A single glutamate stands out on this target, a DUF4440 domain-containing protein from Chthoniobacter. It sits on a strand, and in the starting model, lysines and aromatic rings from our 64-residue helical minibinder crowd around it. All structures here are computed, and every effect on binding is a prediction rather than a measurement.

Target: MSRPFLIFTLLAVLFMGQVSRADEAADKEQLREIEKRSAASLVNGDFQMLGSIFAEEWTLVSDDGQVLSRQQIFGQLRNGDLRFTSYALGDLDLRIFGDTAIVIGRGAPHGEYRGERFETNELFTDTFIRVGGQWRCILSHTSTLPQ

Starting binder: MSKKRRRDFKKARRLVRKALRNKDNPKKLKKLVKKLRKIKKENGGWEGLSPEFKMAFYDLKDRV

The two are predicted to dock like this:
């Protein structure tokens, strides 16, 4: 292999590495925006936005032992049993693995369930898959933190 | 939240987890829900507990 060919091969590898980092940064920014949009949509009752973010098979696993479907959660939002008044997001740790992503974050959901108030702090993990160029949440795991 | 209320709510969360593991045992489920109802009454409700906890409690209560 001649010296000129080796130099071009090295430059191509470096360029491809920079494009890969830019793609990851773009994916992270998309997922950051999705988490913000998700929190806002819970408060506003925006089911069209929620349905675009959460896959039909989306599952919520809670630290009290519940395993809840999208249908169960959306049903309780629709019937008014579950109502959010605010959902502040804290720091997000976003990890991209090709067409899979994991977001670890903190949240502070405030609202009412069947007229009983909640004001909690939670640590959550959301798992996303890329489907047709869009990130869809398929799994959430939540733990309630001490206040 | 008072120290007693915090202890009671920790116990309530353990009881909910136990009840969820025993959904298919009606006798045991009824006993666990009875304990949960007592804690709820002594504390005037579940104020401050997570929406997931509240959803779990009412699901279990509706089963008995």
């Amino acid at each position: 292999m001649s010296r000129p060919f080796l130099i071009f091969t090295l430059l191509a590898v470096l360029f491809m590495g920079q494009v890969s980092r830019a793609d990851e940064a773009a994916d992270k920014e998309q997922l950051r925006e999705i988490e913000k949009r998700s929190a806002a949509s819970l408060v506003n009752g925006d089911f069209q936005m929620l349905g675009s973010i959460f896959a039909e098979e989306w599952t919520l696993v809670s630290d009290d032992g519940q395993v809840l479907s999208r249908q169960q959660i959306f049903g309780q939002l629709r019937n008014g049993d579950l109502r959010f008044t605010s959902y502040a997001l804290g720091d997000l740790d976003l990890r991209i693995f090709g067409d899979t992503a994991i977001v670890i974050g903190r949240g502070a959901p405030h609202g009412e369930y069947r007229g009983e108030r909640f004001e909690t702090n939670e640590l959550f993990t959301d798992t996303f898959i890329r489907v047709g160029g869009q990130w869809r949440c398929i799994l959430s795991h939540t733990s309630t933190l001490p206040q | 939240m008072s120290k007693k209320r915090r202890r009671d709510f920790k116990k309530a969360r353990r009881l909910v987890r136990k009840a969820l593991r025993n959904k298919d045992n009606p006798k045991k489920l009824k006993k666990l829900v009875k304990k949960l109802r007592k804690i709820k009454k002594e504390n005037g409700g579940w104020e401050g507990l997570s929406p997931e906890f509240k959803m779990a409690f009412y699901d279990l209560k509706d089963r008995v």

That glutamate is Glu116. The binder's third helix lies across the target's strands, with its first helix beside the target's Asp63 loop. Each mutant is built on the best design so far, which I'll call the template.

What E52K produces is weaker predicted binding. The binder's Glu52, in helix 3, rests on the target's Ser62, close to the like charge of Glu122. Lysine turns that into a salt bridge and adds contact with Leu60 and Thr142. This looks favorable, so the contacts don't explain the loss. Glu52 stays.

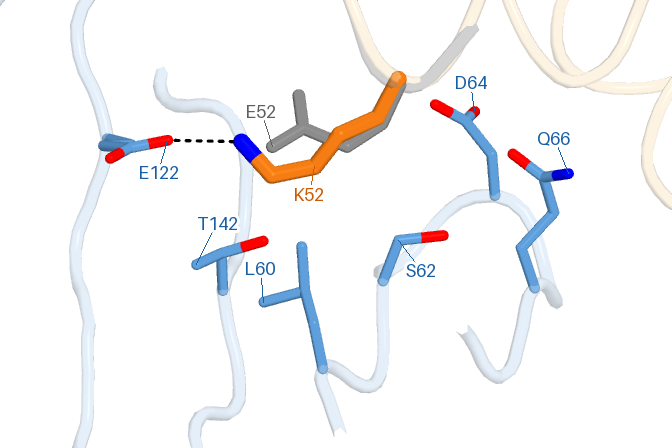
E52K near the target's Ser62, Glu122 and Thr142, with the old side chain gray, the new one orange and target residues blue. Here and below, any dashes link polar atoms that lie close in one sampled model; the discussion ignores those that don't recur across predictions.

For G48Y/P51Q/Y58R, we'd expect binding far weaker than the template's. In the template, loop residue Gly48 makes a backbone hydrogen bond to the target's Arg117, while in helix 3, Pro51 meets Phe118 and Tyr58 lies against Tyr113, Arg114 and Glu116. The mutant has no reliable docked arrangement, so we can't assign blame.

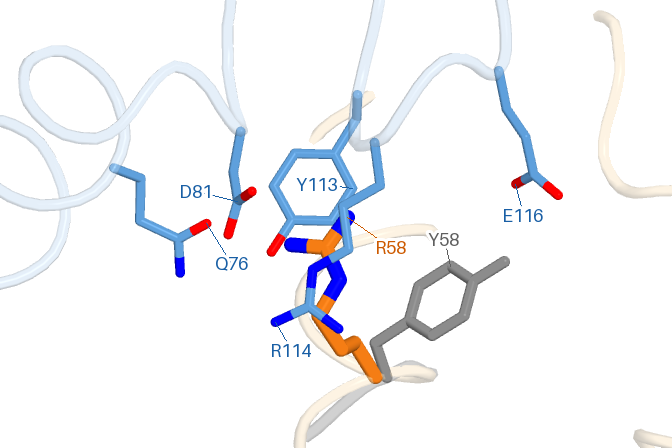
Y58R, laid onto the earlier design's pose, near the target's Tyr113, Arg114 and Glu116.

Assessed for binding, K40R/P51W/Y58F is predicted to hold the target more strongly and becomes the template. Where proline touches only the target's Phe118, Trp51 also reaches Leu60, Ile73, Leu82 and Phe84. Arg40, in helix 2, keeps the salt bridge to Glu116, and Phe58 gives up tyrosine's hydrogen bond to it. The binder's Glu52 now bonds to Thr142, and its Asp62 pairs with Arg114. Filling a hydrophobic pocket is a plausible source of the gain, though no swap is tested alone.

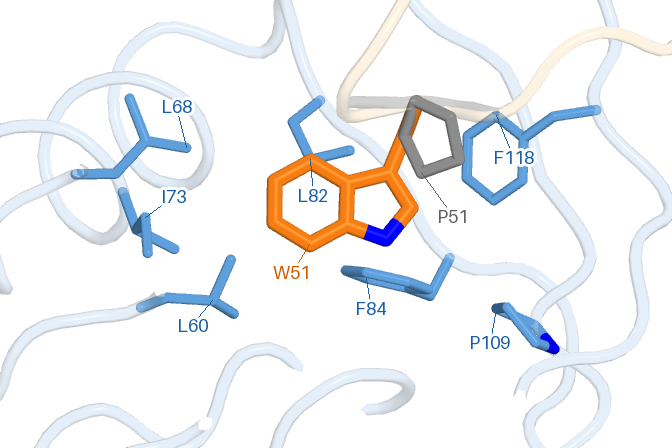
P51W among the target's Leu60, Ile73, Leu82, Phe84 and Phe118.

Next to this template, W51Y/M55Y is predicted to bind far worse. Tyr51 hydrogen-bonds to the target's Gln76 but loses Leu60, Ile73 and Phe84. One turn along, Tyr55 keeps methionine's contacts with Leu68, Gln76 and Tyr113, touches Gln66 and bonds to Gln72. My reading is that the new polar contacts can't make up for an emptier pocket, although the bulkier residue at 55 may also cost something.

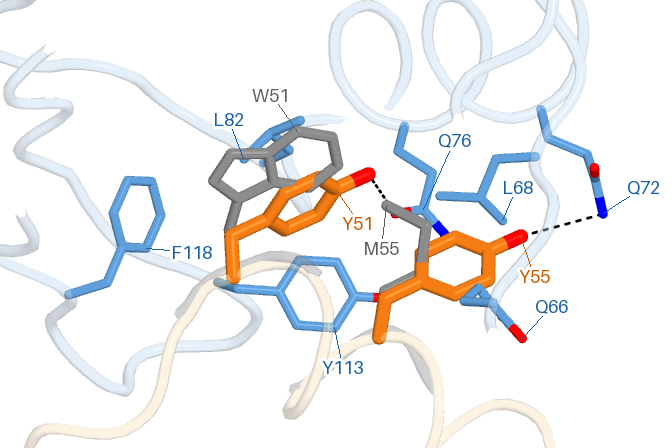
W51Y/M55Y with the target's Leu68, Gln72, Gln76, Leu82 and Tyr113.

R13Y/G45L/L49M shows reduced binding in the model. In helix 1, Tyr13 trades arginine's salt bridge with the target's Asp63 for a hydrogen bond and packing against Asp63 and Asp64. In the binder's loop, Leu45 settles on Glu116, Met49 stays marginal, and Gly48 loses its backbone bond. Removing a positive charge beside two aspartates is a reasonable suspect. The template stands.

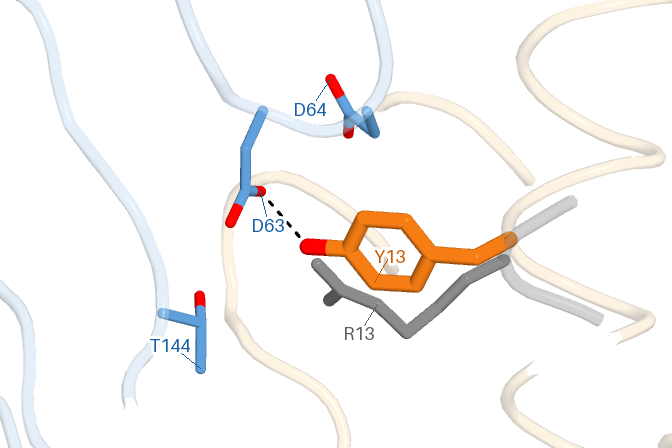
R13Y beside the target's Asp63 and Asp64.

Following E47K/F53H/D62W, predicted affinity decreases sharply. The swaps remove the acids that pair with target arginines, Glu47 with Arg117 and Asp62 with Arg114, and replace Phe53, which only grazes Asp64. The model can't place this mutant with confidence, so there are no new contacts to interpret.

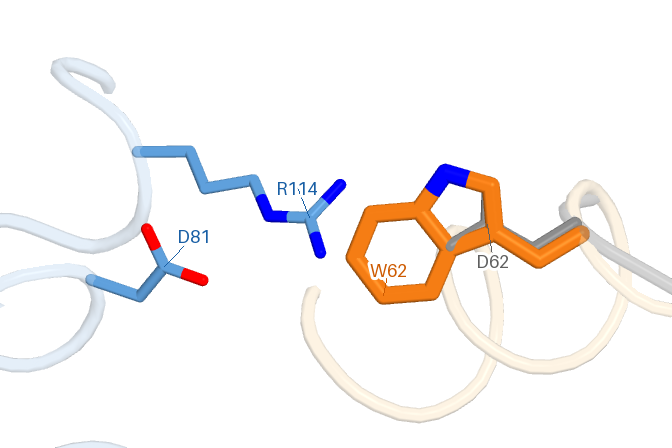
D62W, laid onto the earlier design's pose, near the target's Asp81 and Arg114.

What E47R produces on its own is essentially unaltered predicted binding. The loop's salt bridge to the target's Arg117 disappears, and the arginine only brushes Glu116 and Arg117, while the binder's Ala56 gains a backbone hydrogen bond to Gln66. The salt bridge seems dispensable in this template, but with nothing gained overall, Glu47 stays.

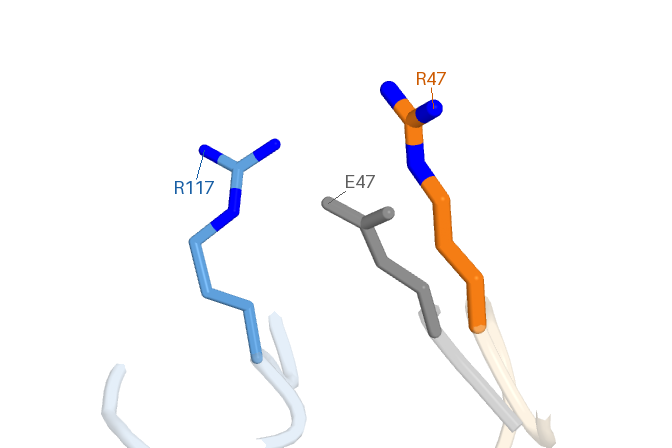
E47R beside the target's Arg117.

For R13N/K54R/F58L, we'd expect much weaker binding than the template's. In the template, Arg13 pairs with the target's Asp63, Lys54 lies along Tyr113, Glu116 and Phe118, and Phe58 covers Tyr113 and Arg114. With all of these disturbed, no convincing complex emerges, and the effects can't be separated.

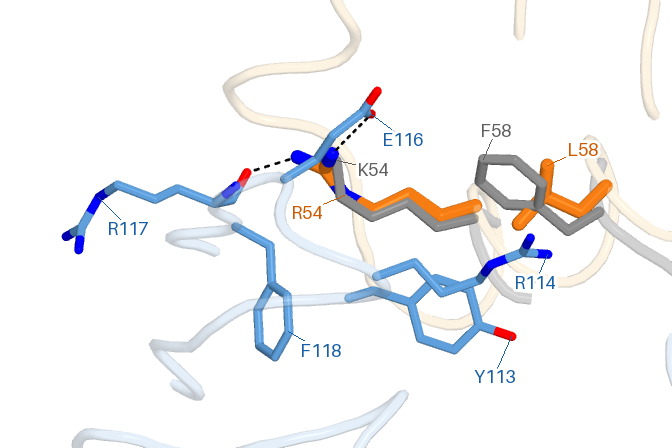
K54R/F58L with the target's Tyr113, Arg114, Glu116 and Phe118.

Put to the same assessment, G45K/D62E is predicted to bind more strongly, and both swaps carry forward. Lys45 rests against the target's Glu116, which glycine hardly reaches, and Glu62 keeps the Arg114 salt bridge with a longer side chain. Trp51 adds Leu68 and Phe58 adds Glu116, although Gly48's backbone bond goes. A positive charge near Glu116 makes chemical sense, but either swap could be responsible.

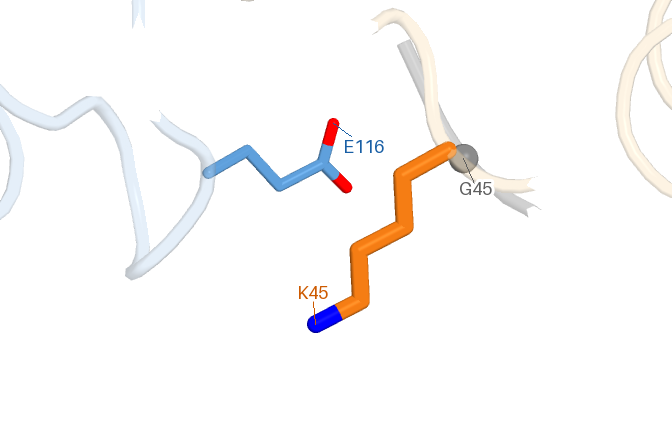
G45K beside the target's Glu116.

Next to the new template, E52Q is predicted to bind about equally well. Glutamine keeps the contacts with the target's Ser62 and Thr142 and replaces the like-charge approach to Glu122 with a hydrogen bond. Since neither neutralizing nor reversing this charge helps, the apparent repulsion probably costs little. We keep Glu52.

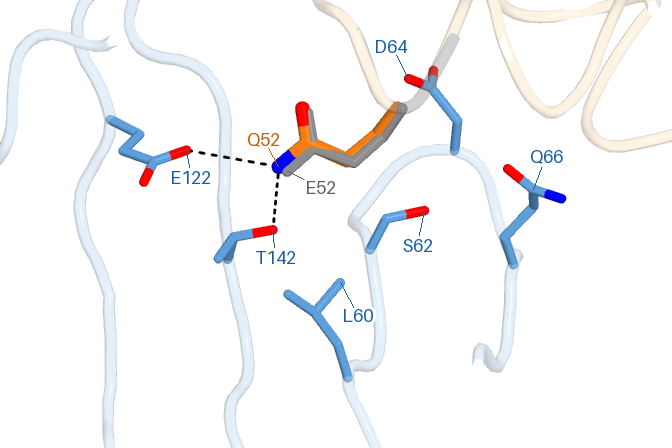
E52Q among the target's Ser62, Glu122 and Thr142.

K54M shows improved binding in the model and joins the template. Methionine gives up lysine's salt bridge to the target's Glu116 and its hydrogen bond to the Arg117 backbone, but still lies against Tyr113, Glu116 and Phe118. Nearby, the binder's Lys45 gains a hydrogen bond to the Gly115 backbone, and Glu47 settles against Arg117. I infer that a long, nonpolar side chain suits this aromatic-lined spot better than a charge, which is costly to strip of water.

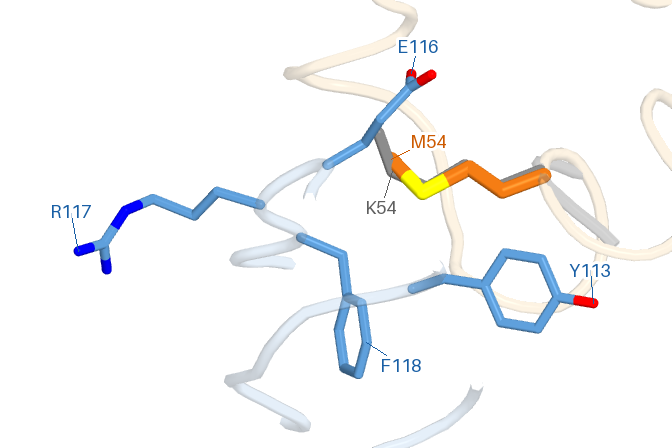
K54M with the target's Tyr113, Glu116, Arg117 and Phe118.

With R13K/R40Y/F53Y, predicted affinity drops steeply. Arg13 by now bridges both of the target's Asp63 and Asp64, whereas Lys13 makes no lasting contact. Tyr40 replaces the Glu116 salt bridge with a hydrogen bond and packing, and Tyr53 sits on Asp64 as phenylalanine does. The binder's Lys45 also loses Gly115 and Glu116. Positive charge alone may not suffice at 13, since arginine's broad guanidinium group is better shaped to span two carboxylates.

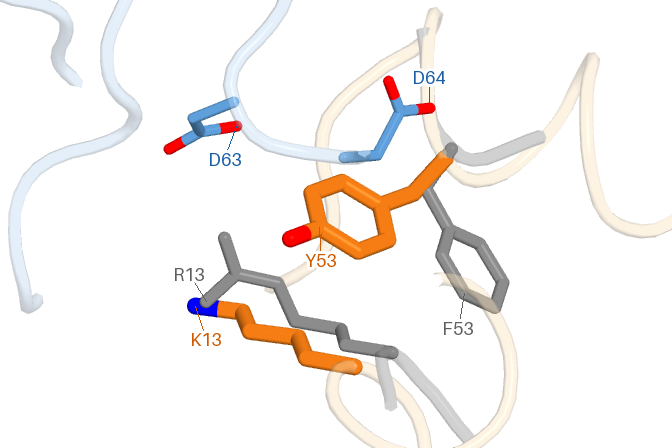
R13K/F53Y beside the target's Asp63 and Asp64.

What L20M/F53L produces is far weaker predicted binding. In helix 1, Met20 keeps the target's Gln66 but loses Gly65, while Leu53 still touches Asp64. Farther off, the binder's Lys45 lets go of Gly115 and Glu116, and Trp46 loses its backbone bond to Glu116. The local changes seem too small to explain such a drop, so the binder may be seated differently.

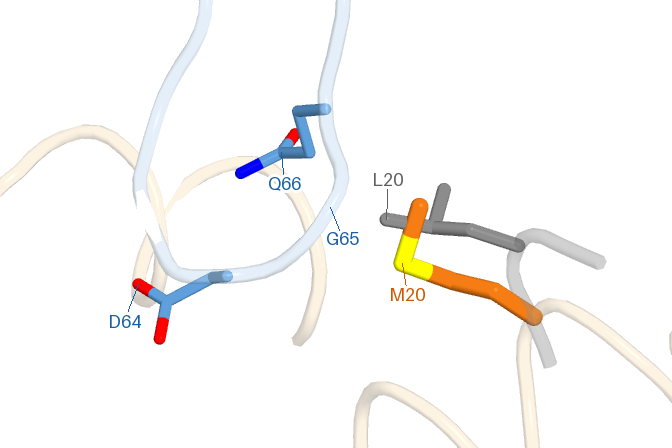
L20M near the target's Asp64, Gly65 and Gln66.

For E47M, we'd expect weaker binding than the template's. Here Glu47 lies against the target's Glu116 and Arg117 and hydrogen-bonds to the Arg117 backbone. Methionine keeps only the packing on Arg117, and the Lys45 bond to Gly115 goes too. Glu47 may now help position the loop, a role it apparently lacks in the earlier template that tolerates arginine.

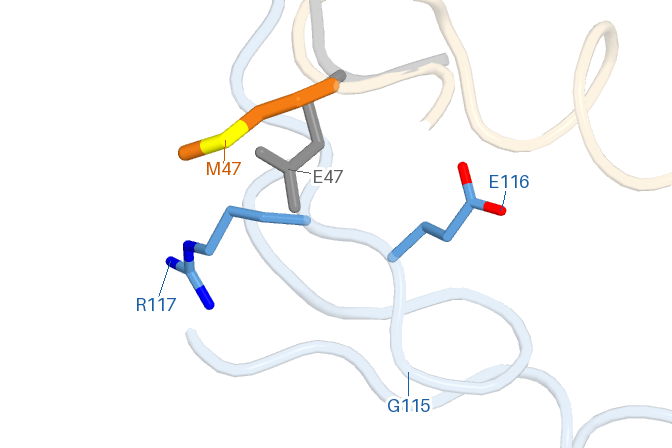
E47M near the target's Gly115, Glu116 and Arg117.

When R13I/E47R is assessed, it is predicted to bind less strongly than the template. Ile13 loses the salt bridges to the target's Asp63 and Asp64, and Arg47 only skims Glu116 and Arg117. The binder's Ser50 and Phe53 also leave Asp64, and Lys45 loses its Gly115 bond. It is tempting to blame Ile13, but the neutral E47R result comes from a different template, so both may contribute.

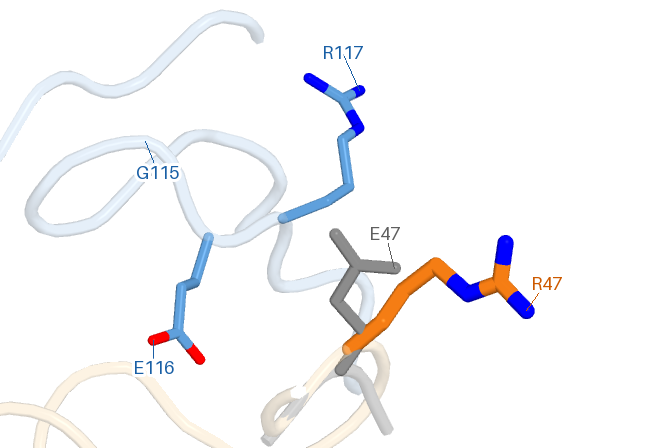
E47R near the target's Gly115, Glu116 and Arg117.

Next to the template, M54V is predicted to bind worse. Valine still touches the target's Tyr113 and Glu116 but falls short of Phe118, and the binder's Ser50 loses its hydrogen bond to Asp64. Position 54 seems to need reach as well as hydrophobicity, and a beta-branched residue is also less comfortable in a helix. Met54 stays.

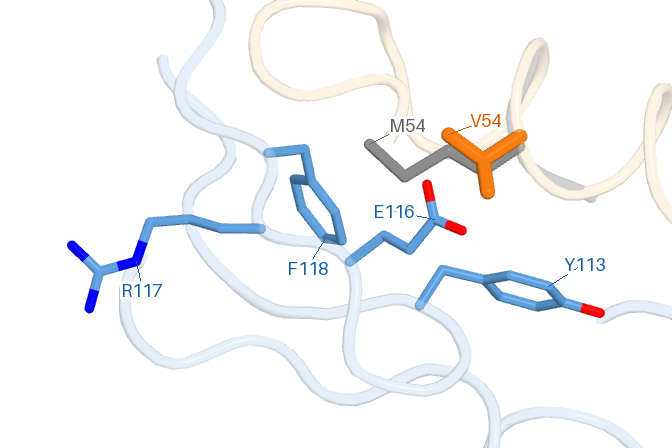
M54V with the target's Tyr113, Glu116 and Phe118.

The best design overall is K40R/G45K/P51W/K54M/Y58F/D62E, with a confidently modelled interface and far better predicted binding than the start.

Final binder: MSKKRRRDFKKARRLVRKALRNKDNPKKLKKLVKKLRKIRKENGKWEGLSWEFMMAFFDLKERV

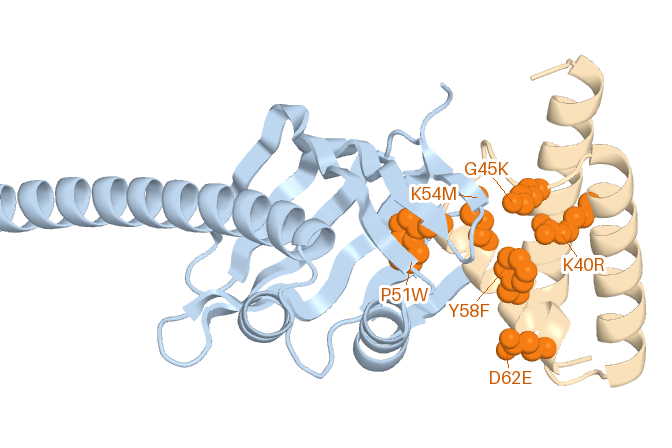
The final complex, with the target pale blue, the binder pale orange and the side chains that differ from the start as orange spheres.

So what does this target want? The predictions favor a nonpolar core on helix 3. Trp51 fills the pocket formed by the target's Leu60, Leu68, Ile73, Leu82, Phe84 and Phe118, and Met54 stretches between Tyr113 and Phe118, with Met55 and Phe58 alongside Tyr113. The evidence is cleanest at 54, where single swaps put methionine ahead of lysine and valine.

Around that core, they favor complementary charges: Arg13 for the target's Asp63 and Asp64, Arg40 and Lys45 near Glu116, and Glu62 for Arg114, though these are only tested in combinations. Keep Glu47 against the Arg117 backbone, Leu20 and Phe53 along the Asp64 to Gln66 stretch, and glutamate or glutamine at 52.

Avoid lysine at 52, valine at 54 and methionine at 47, and be wary of shrinking Trp51 or replacing Arg13. Above all, don't judge a swap by its salt bridges alone: in these predictions, E52K makes one and falls behind, while K54M gives one up and comes out ahead.